Researcher: The target is the tyrosine recombinase domain of the Escherichia coli prophage integrase IntF.

Target sequence: KADDCLQKEQLKSWFSAVRSLNNPIASAYLQVLLLTGARREEIASLRWSDVDFKWSSMRIKDKIEGERIIPLTPYVSELLNVLAQSPNSDVNKEGWVFRSNSKSGKIIEPRSAHNRALVLAELPHISLHGLRRSFGTLAEWVEVPTGIVAQIMGHKPSALAEKHYRRRPLDLLRKWHE

Starting binder sequence: METISYSEVLKILLEIKEEHLEELEEENPKMSEEEKREDRDVAGFIAGIIEMFLYFMMKNDGGKLTVDVAKSFIDILKRQLRRQ

Folding the sequences together gives this model.
């Protein structure tokens, strides 16, 4: 629904609240969800072998459509570097980026941490999926073309987009700036 | 047409972001550490969207970025940072 996402004006409060959480792994997980627009399980299943700090890329595994490579942006890189330097990190053993005491060893949807961040930020409830929606909605406000947003988020092209249509980046950019 | 690498554009965007954050601190020397972190987080989010978009434009255009495209996104980042 339309109100299941963060608005631009809520970002400062949200980041402040998320950074104040006592669980640094849950804090980083929630931030990476917002900052990448990826699906909850895609990020939860991220292994250190999927993160390339040297060439600044991340491999995001999609159960349905295979995998995609997205850039490891400076902000996300900083978050993950903090986790990689933790004494309990498995960075050299192909462990989970977002470790937990769960049976699988990886983070399980941290609803408690997410909901607490919303309370601390004094924000209305949004779902964990709402963070992914927030990425998409806020990317439109930054004036990024929606077709590229969908590609970043790993959306399969719909039947409506089956028609072969090709645009050069400069043509899209000119229209965007008019 | 002249091209530029993604890594070089990324460096320019980072410099723009850091300069913006320094200017905010200079204009408001009484900002708390929490306020500075909030500004940094929002700027990082805005820059992150632009950085991801540039990457996929490069990927969709045969692995290349033109200088004209890079300049346009640099201008977009400056505009969006000023709005925040």
């Amino acid at each position: 629904k339309a109100d299941d996402c963060l608005q631009k004006e809520q970002l400062k409060s949200w980041f402040s609240a998320v950074r104040s959480l006592n669980n640094p792994i849950a804090s980083a997980y929630l931030q990476v969800l917002l900052l990448t627009g990826a699906r909850r399980e895609e990020i939860a299943s991220l292994r250190w072998s999927d993160v390339d700090f040297k060439w600044s890329s991340m491999r995001i595994k999609d159960k349905i459509e295979g995998e995609r490579i997205i850039p490891l942006t400076p902000y996300v890189s900083e978050l993950l570097n903090v986790l990689a330097q933790s004494p309990n990190s498995d960075v050299n053993k192909e462990g989970w980026v977002f470790r937990s005491n769960s049976k699988s060893g990886k983070i399980i949807e941290p609803r408690s941490a997410h909901n607490r961040a919303l309370v601390l930020a004094e924000l209305p409830h949004i779902s964990l999926h709402g963070l992914r929606r927030s990425f998409g909605t806020l990317a439109e406000w930054v004036e990024v073309p929606t077709g590229i947003v969908a590609q970043i988020m790993g959306h399969k092209p719909s039947a409506l987009a089956e028609k072969h249509y090709r645009r050069r980046p400069l043509d899209l950019l000119r229209k965007w700036h008019e | 047409m002249e091209t530029i690498s993604y890594s070089e554009v990324l460096k320019i965007l980072l410099e723009i972001k850091e300069e913006h954050l320094e200017e905010l601190e200079e204009e408001n020397p009484k900002m708390s550490e929490e306020e500075k972190r909030e500004d940094r987080d929002v700027a990082g989010f805005i820059a992150g969207i632009i950085e991801m978009f540039l990457y996929f434009m490069m990927k969709n255009d045969g692995g290349k970025l033109t200088v004209d495209v890079a300049k346009s996104f640099i201008d977009i980042l400056k505009r969006q940072l000023r709005r925040q």

Modeller: All structures and binding effects here are computed, not measured.

Researcher: Is binding stronger or weaker with F56L, N60L and F73I?

Modeller: Neither; it is predicted to be about equal, so the starting binder remains the current lead. Binder Leu56 keeps the target's Gln151 and Ile152 and trades Ile70 for Ile148, apparently an adequate hydrophobic substitute. N60L removes a hydrogen bond to target Gln151, and F73I gives up target Leu173 and Trp176, at no evident net cost.

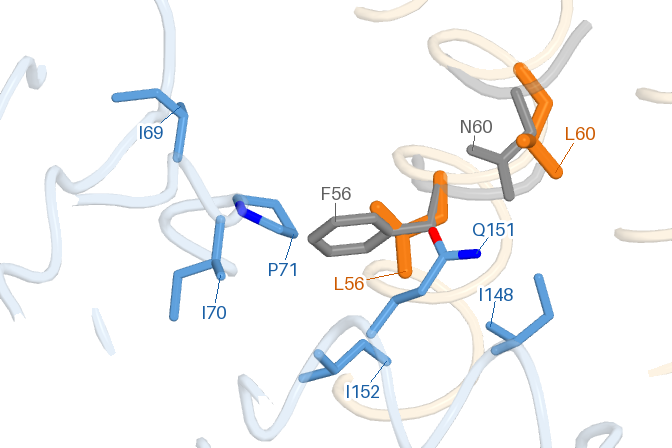
F56L and N60L near target Ile148, Gln151 and Ile152, with old side chains gray, new ones orange and target residues blue. Dashes in these pictures mark polar contacts in a single prediction; some don't hold up in repeat predictions, and the text doesn't count them.

Researcher: Could F45W, Y55V and M57E cost the binder some grip?

Modeller: Yes, the predicted grip loosens greatly. In the current lead, Phe45 sits among target Leu11, Phe15, Leu34, Leu35 and Leu138, while binder Tyr55 and Met57 meet target Pro71 and Pro169. Tryptophan may overfill that hydrophobic pocket, but the candidate cannot be placed reliably, so the cause is uncertain.

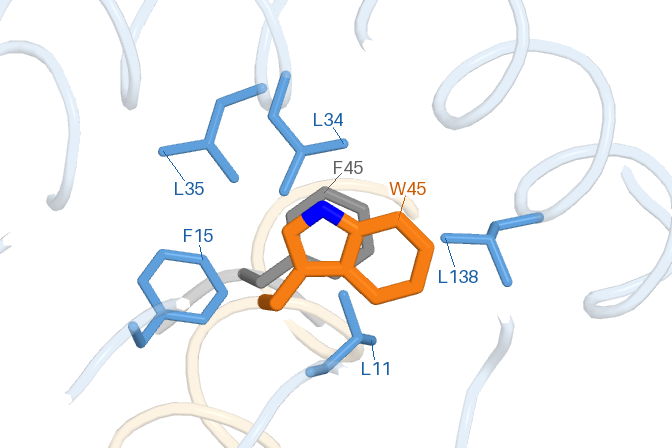
F45W with target Leu11, Phe15, Leu34, Leu35 and Leu138.

Researcher: Y55M, F73V and Q80M make a better binder. Agree or disagree?

Modeller: Disagree; it is modelled as about equal, though the binder shifts position. Its Met55 keeps target Pro71 and adds Thr73. Binder position 73 moves from target Leu173 and Trp176 to Val142, and position 80 from target Val142 to Trp141, largely exchanging one nonpolar contact for another.

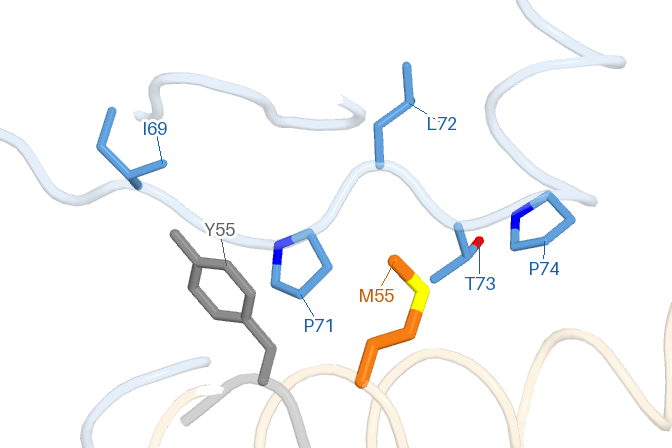
Y55M with target Pro71, Thr73 and Pro74.

Researcher: Do E34Q, Y55S and D68L tend to improve or spoil binding?

Modeller: They are predicted to spoil it badly. Binder Gln34 still hydrogen-bonds to target Ser16, binder Ser55 still meets target Pro71, and position 68 has little contact to lose. Some packing disappears elsewhere, including binder Leu14 against target Pro74, but the contacts do not explain so large a drop.

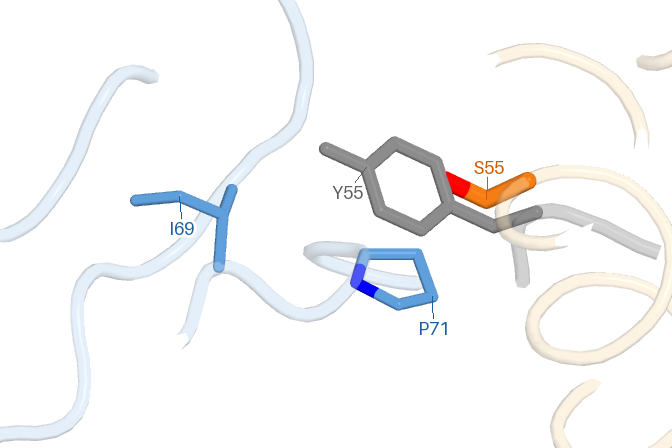
Y55S with target Ile69 and Pro71.

Researcher: M57S, F73Y and Q80A would impair recognition of the target. True?

Modeller: Not true; predicted recognition improves greatly, and this becomes the current lead. Binder Tyr73, on helix 3, rests on target Pro145 instead of Leu173 and Trp176. M57S gives up target Pro169, and Q80A leaves only slight contact with target Trp141 and Val142. Smaller side chains may let the helices settle better, but no single mutation can take the credit.

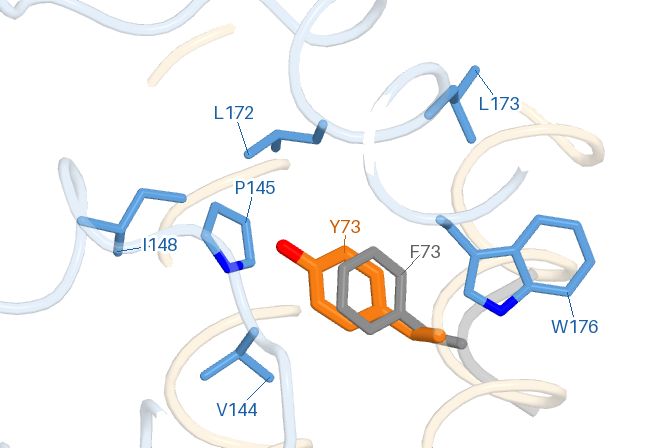
F73Y with target Pro145, Leu173 and Trp176.

Researcher: Stronger or weaker with E38Y, D39W and D41Y?

Modeller: Far weaker in the prediction, with no dependable bound arrangement. In the current lead, Glu38 lies against target Lys12 and binder Asp39 forms a salt bridge to it. Binder Asp41 pairs with target Arg19 and hydrogen-bonds to target Tyr75. Bulky, uncharged aromatics probably suit this basic patch poorly.

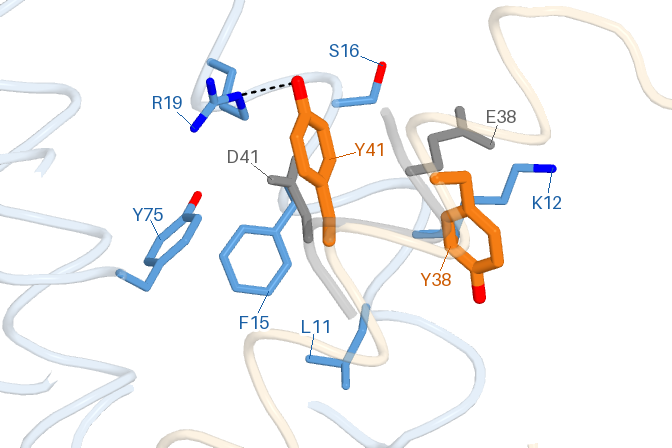
D41Y and E38Y with target Lys12, Phe15, Arg19 and Tyr75.

Researcher: Could N60L and R79H loosen the binder's hold?

Modeller: No, the modelled hold stays about as before. The hydrogen bond to target Gln151 and a salt bridge to target Glu143 go. In exchange, binder Leu60 meets target Ile148 and Pro169, and binder His79 meets target Trp176, so new packing may offset the polar losses.

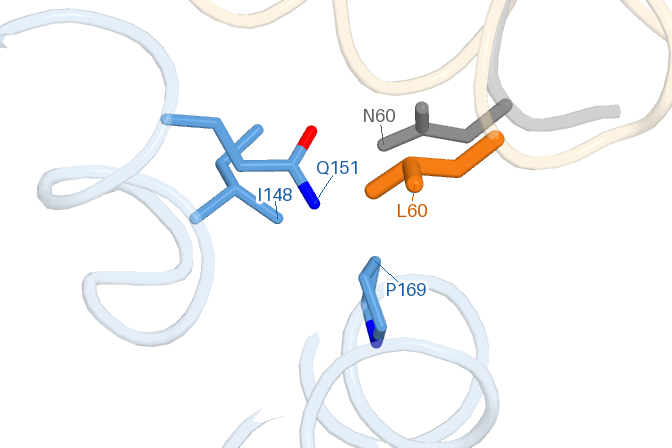
N60L with target Ile148, Gln151 and Pro169.

Researcher: The candidate with R37E, D41Q and N60E beats the current lead. Do you agree?

Modeller: I disagree; it is expected to bind far worse. Binder Gln41 still lies against target Phe15, Arg19 and Tyr75, but lacks aspartate's salt bridge and hydrogen bond. The new glutamates only graze the target, and the hydrogen bond to its Gln151 goes. Losing the charge pair at 41 is a plausible cause, though not an isolated one.

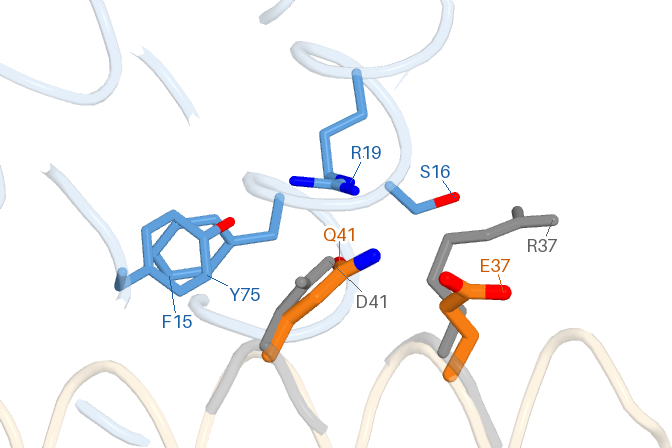
D41Q and R37E with target Phe15, Arg19 and Tyr75.

Researcher: Would F53G and R83K improve binding or spoil it?

Modeller: They improve predicted binding, giving a new current lead. Binder Phe53 covers a hydrophobic stretch including target Ala139, Val144, Ile148 and Ile152, which glycine hardly reaches. Binder Lys83 keeps arginine's links to target Trp141 and Glu143 but loses a backbone hydrogen bond to target Lys8. The contacts do not account for the gain; perhaps the ring crowds the interface.

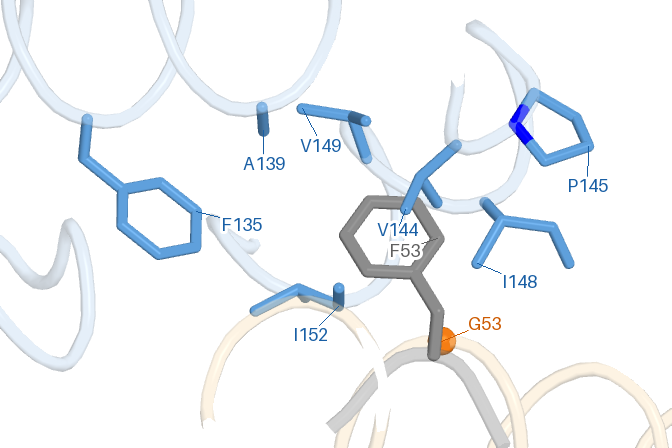
F53G with target Ala139, Val144, Ile148 and Ile152.

Researcher: Is it true that D41I, F45N and G53F would impair recognition?

Modeller: True, computed recognition suffers. Binder Ile41 retains packing but cannot form the polar bonds to target Arg19 and Tyr75. Binder Asn45, smaller and polar, loses target Leu11, Leu34 and Leu138. The ring at 53 regains its hydrophobic neighbours without rescuing the candidate, and any of these mutations may contribute to the loss.

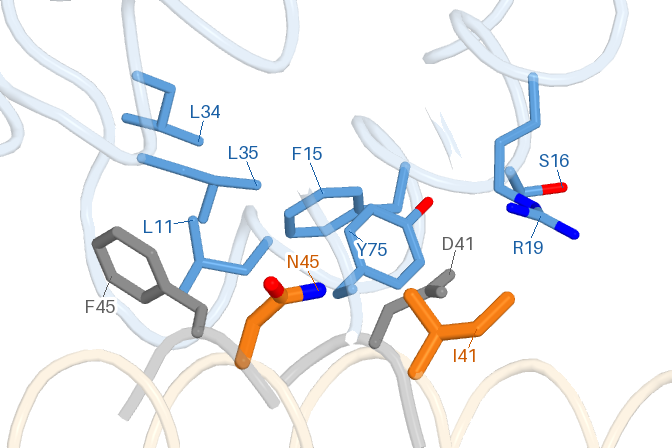
F45N and D41I with target Phe15, Arg19, Leu35 and Tyr75.

Researcher: Which word fits binding with D39N, I49A and D61N: stronger or weaker?

Modeller: Neither; the prediction is about level. Binder Asn39 replaces the salt bridge to target Lys12 with a hydrogen bond. Binder Ala49 only brushes target Phe135 and Ala139, where isoleucine sits snugly, and loop position 61 makes no lasting contact either way.

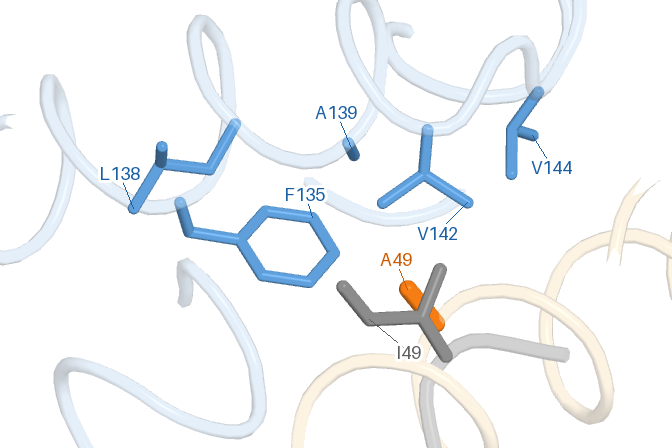
I49A with target Phe135, Ala139 and Val144.

Researcher: Could just I49A and D61N cost some grip?

Modeller: No, the expected grip is much like the current lead's. Binder Ala49 again draws back from target Phe135 and Ala139, suggesting that bulk there is dispensable. Since the outcome is similar with or without D39N, the charge at binder position 39 also seems optional.

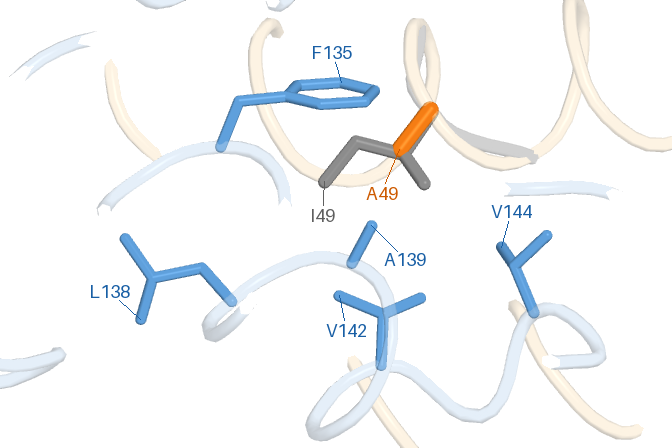
I49A with target Phe135, Leu138 and Ala139.

Researcher: E51Q, K83R and Q84M give a better binder. Agree or disagree?

Modeller: Agree, it is predicted to bind slightly better and becomes the current lead. Binder Arg83 recovers the backbone hydrogen bond to target Lys8 while holding target Trp141 and Glu143. Binder Gln51 meets target Pro71 and Thr73 as glutamate does, and position 84 has no stable contact. The arginine may help, but its effect is not separated from the others.

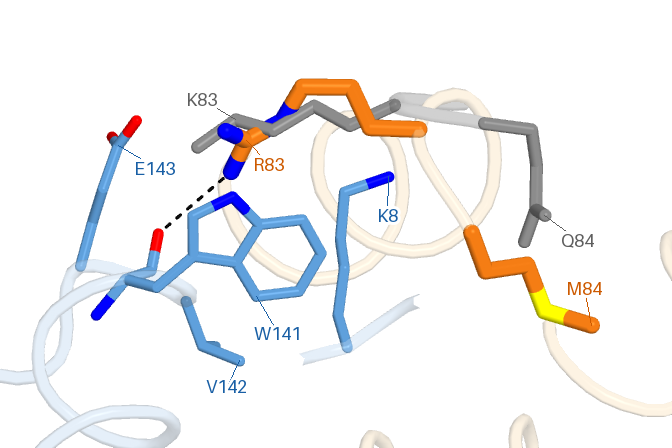
K83R and Q84M with target Lys8, Trp141 and Glu143.

Researcher: Do R37E and E38Q tend to help or harm binding?

Modeller: They seem to do neither in the prediction. Binder Glu37 adds a salt bridge to its contact with target Arg19, and binder Gln38 keeps target Lys12 while hydrogen-bonding to Ser16. Binder Glu34 loses its own bond to that serine, so gains and losses may cancel.

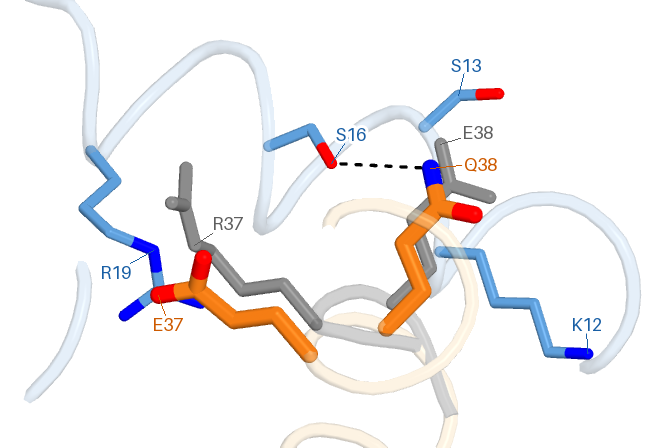
E38Q and R37E with target Lys12, Ser16 and Arg19.

Researcher: Y55E, F56Q and S57Y would impair recognition. True?

Modeller: Not true; modelled recognition holds steady. Binder Glu55 still rests on target Pro71, and binder Gln56 keeps target Ile148, Gln151 and Ile152, losing Ile70. Binder Tyr57 reaches target Pro169, which serine does not. This end of helix 2 appears to accept polar replacements for its rings.

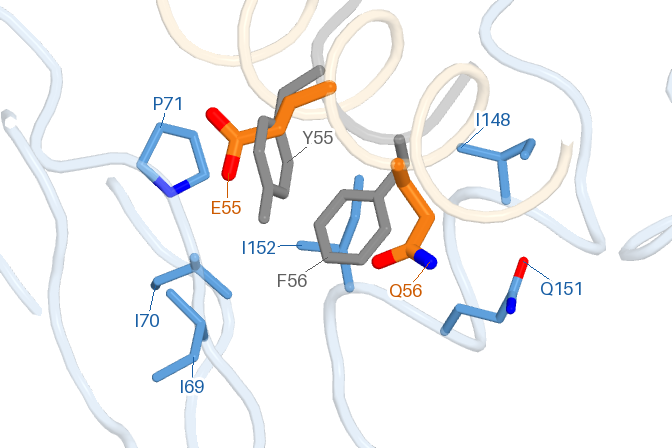
F56Q and Y55E with target Ile70, Pro71, Gln151 and Ile152.

Researcher: Is the candidate with I49V, Q51E and N60S stronger or weaker?

Modeller: Neither; computed binding is about equal. Binder Val49 keeps target Phe135 and Ala139 and adds Val144, binder Glu51 stays on target Pro71 and Thr73, and binder Ser60 preserves the hydrogen bond to target Gln151. These conservative mutations seem to do the same jobs.

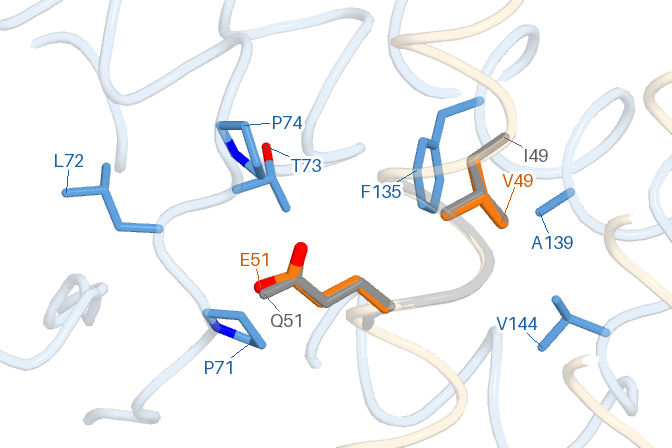
I49V and Q51E with target Pro71, Thr73, Phe135 and Ala139.

Researcher: Could V42E, G48E and M52L weaken the grip?

Modeller: Yes, the predicted grip loosens slightly. Binder Glu42 trades valine's packing against target Leu11 and Lys12 for a salt bridge to Lys8. Binder Glu48 adds hydrogen bonds to target Thr73 and the Tyr75 backbone, and binder Leu52 retains methionine's contacts. Binder Glu34 and Asp39 lose their polar bonds, however, so the new acids may unsettle helix 2.

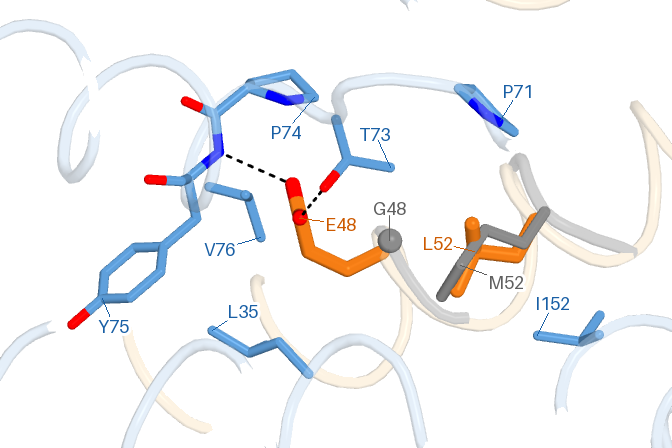
M52L and G48E with target Pro71, Thr73, Tyr75 and Ile152.

Researcher: M52I and Y73M improve on the current lead. Do you agree?

Modeller: I disagree; expected binding is about the same. Binder Ile52 keeps target Pro71 and Ile152 and exchanges Phe135 for Ile70 and Thr73, so another hydrophobic side chain apparently serves. Binder Met73 has no lasting contact, but the current lead's Tyr73 only skims the target anyway.

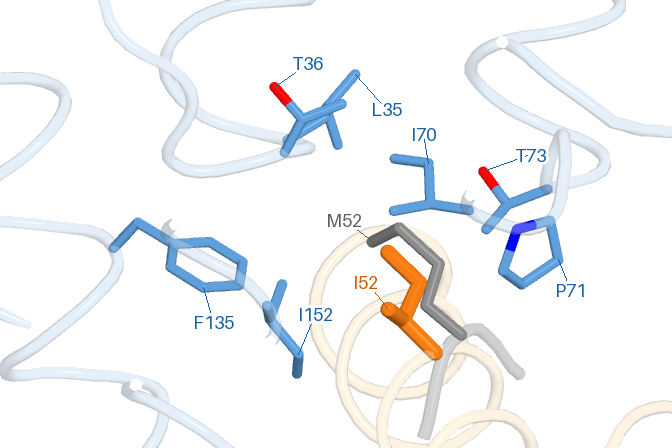
M52I with target Ile70, Pro71, Phe135 and Ile152.

Researcher: Which candidate is best overall?

Modeller: The one carrying E51Q, F53G, M57S, F73Y, Q80A and Q84M, with binder position 83 back to arginine. It is predicted to bind far better than the start, with a confidently modelled interface.

Its sequence: METISYSEVLKILLEIKEEHLEELEEENPKMSEEEKREDRDVAGFIAGIIQMGLYFSMKNDGGKLTVDVAKSYIDILKRALRRM

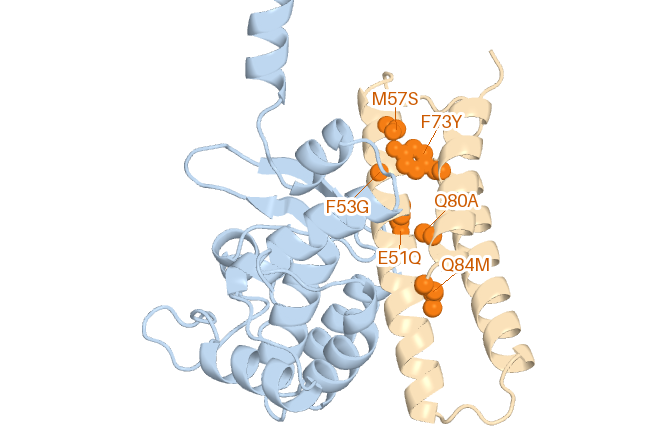
The final complex, with the target pale blue, the binder pale orange and side chains that differ from the start as orange spheres.

Researcher: What does this target want from a binder?

Modeller: The predictions favor a helix 2 that matches both charged and hydrophobic patches, although mutations come in groups, so individual roles are inferred. Binder position 41 is best served by aspartate, bonding to target Arg19 and Tyr75, and position 45 by phenylalanine, filling the leucine-rich pocket beside target Phe15. Hydrophobic residues at 42 and 52 add packing against target Leu11 and Ile152, respectively. On helix 3, a basic residue at 83 engages target Trp141 and Glu143.

They also favor small residues at binder positions 53, 57 and 80, with tyrosine at 73, though 57 and 73 tolerate alternatives, as do 39, 49, 56 and 60. Position 55 accepts methionine or glutamate, while serine and valine appear only in much poorer candidates. They disfavor removing the acid at 41, putting tryptophan or asparagine at 45, crowding the basic patch with aromatics and, mildly, adding acids at 42 and 48. More contact alone does not mean better predicted binding.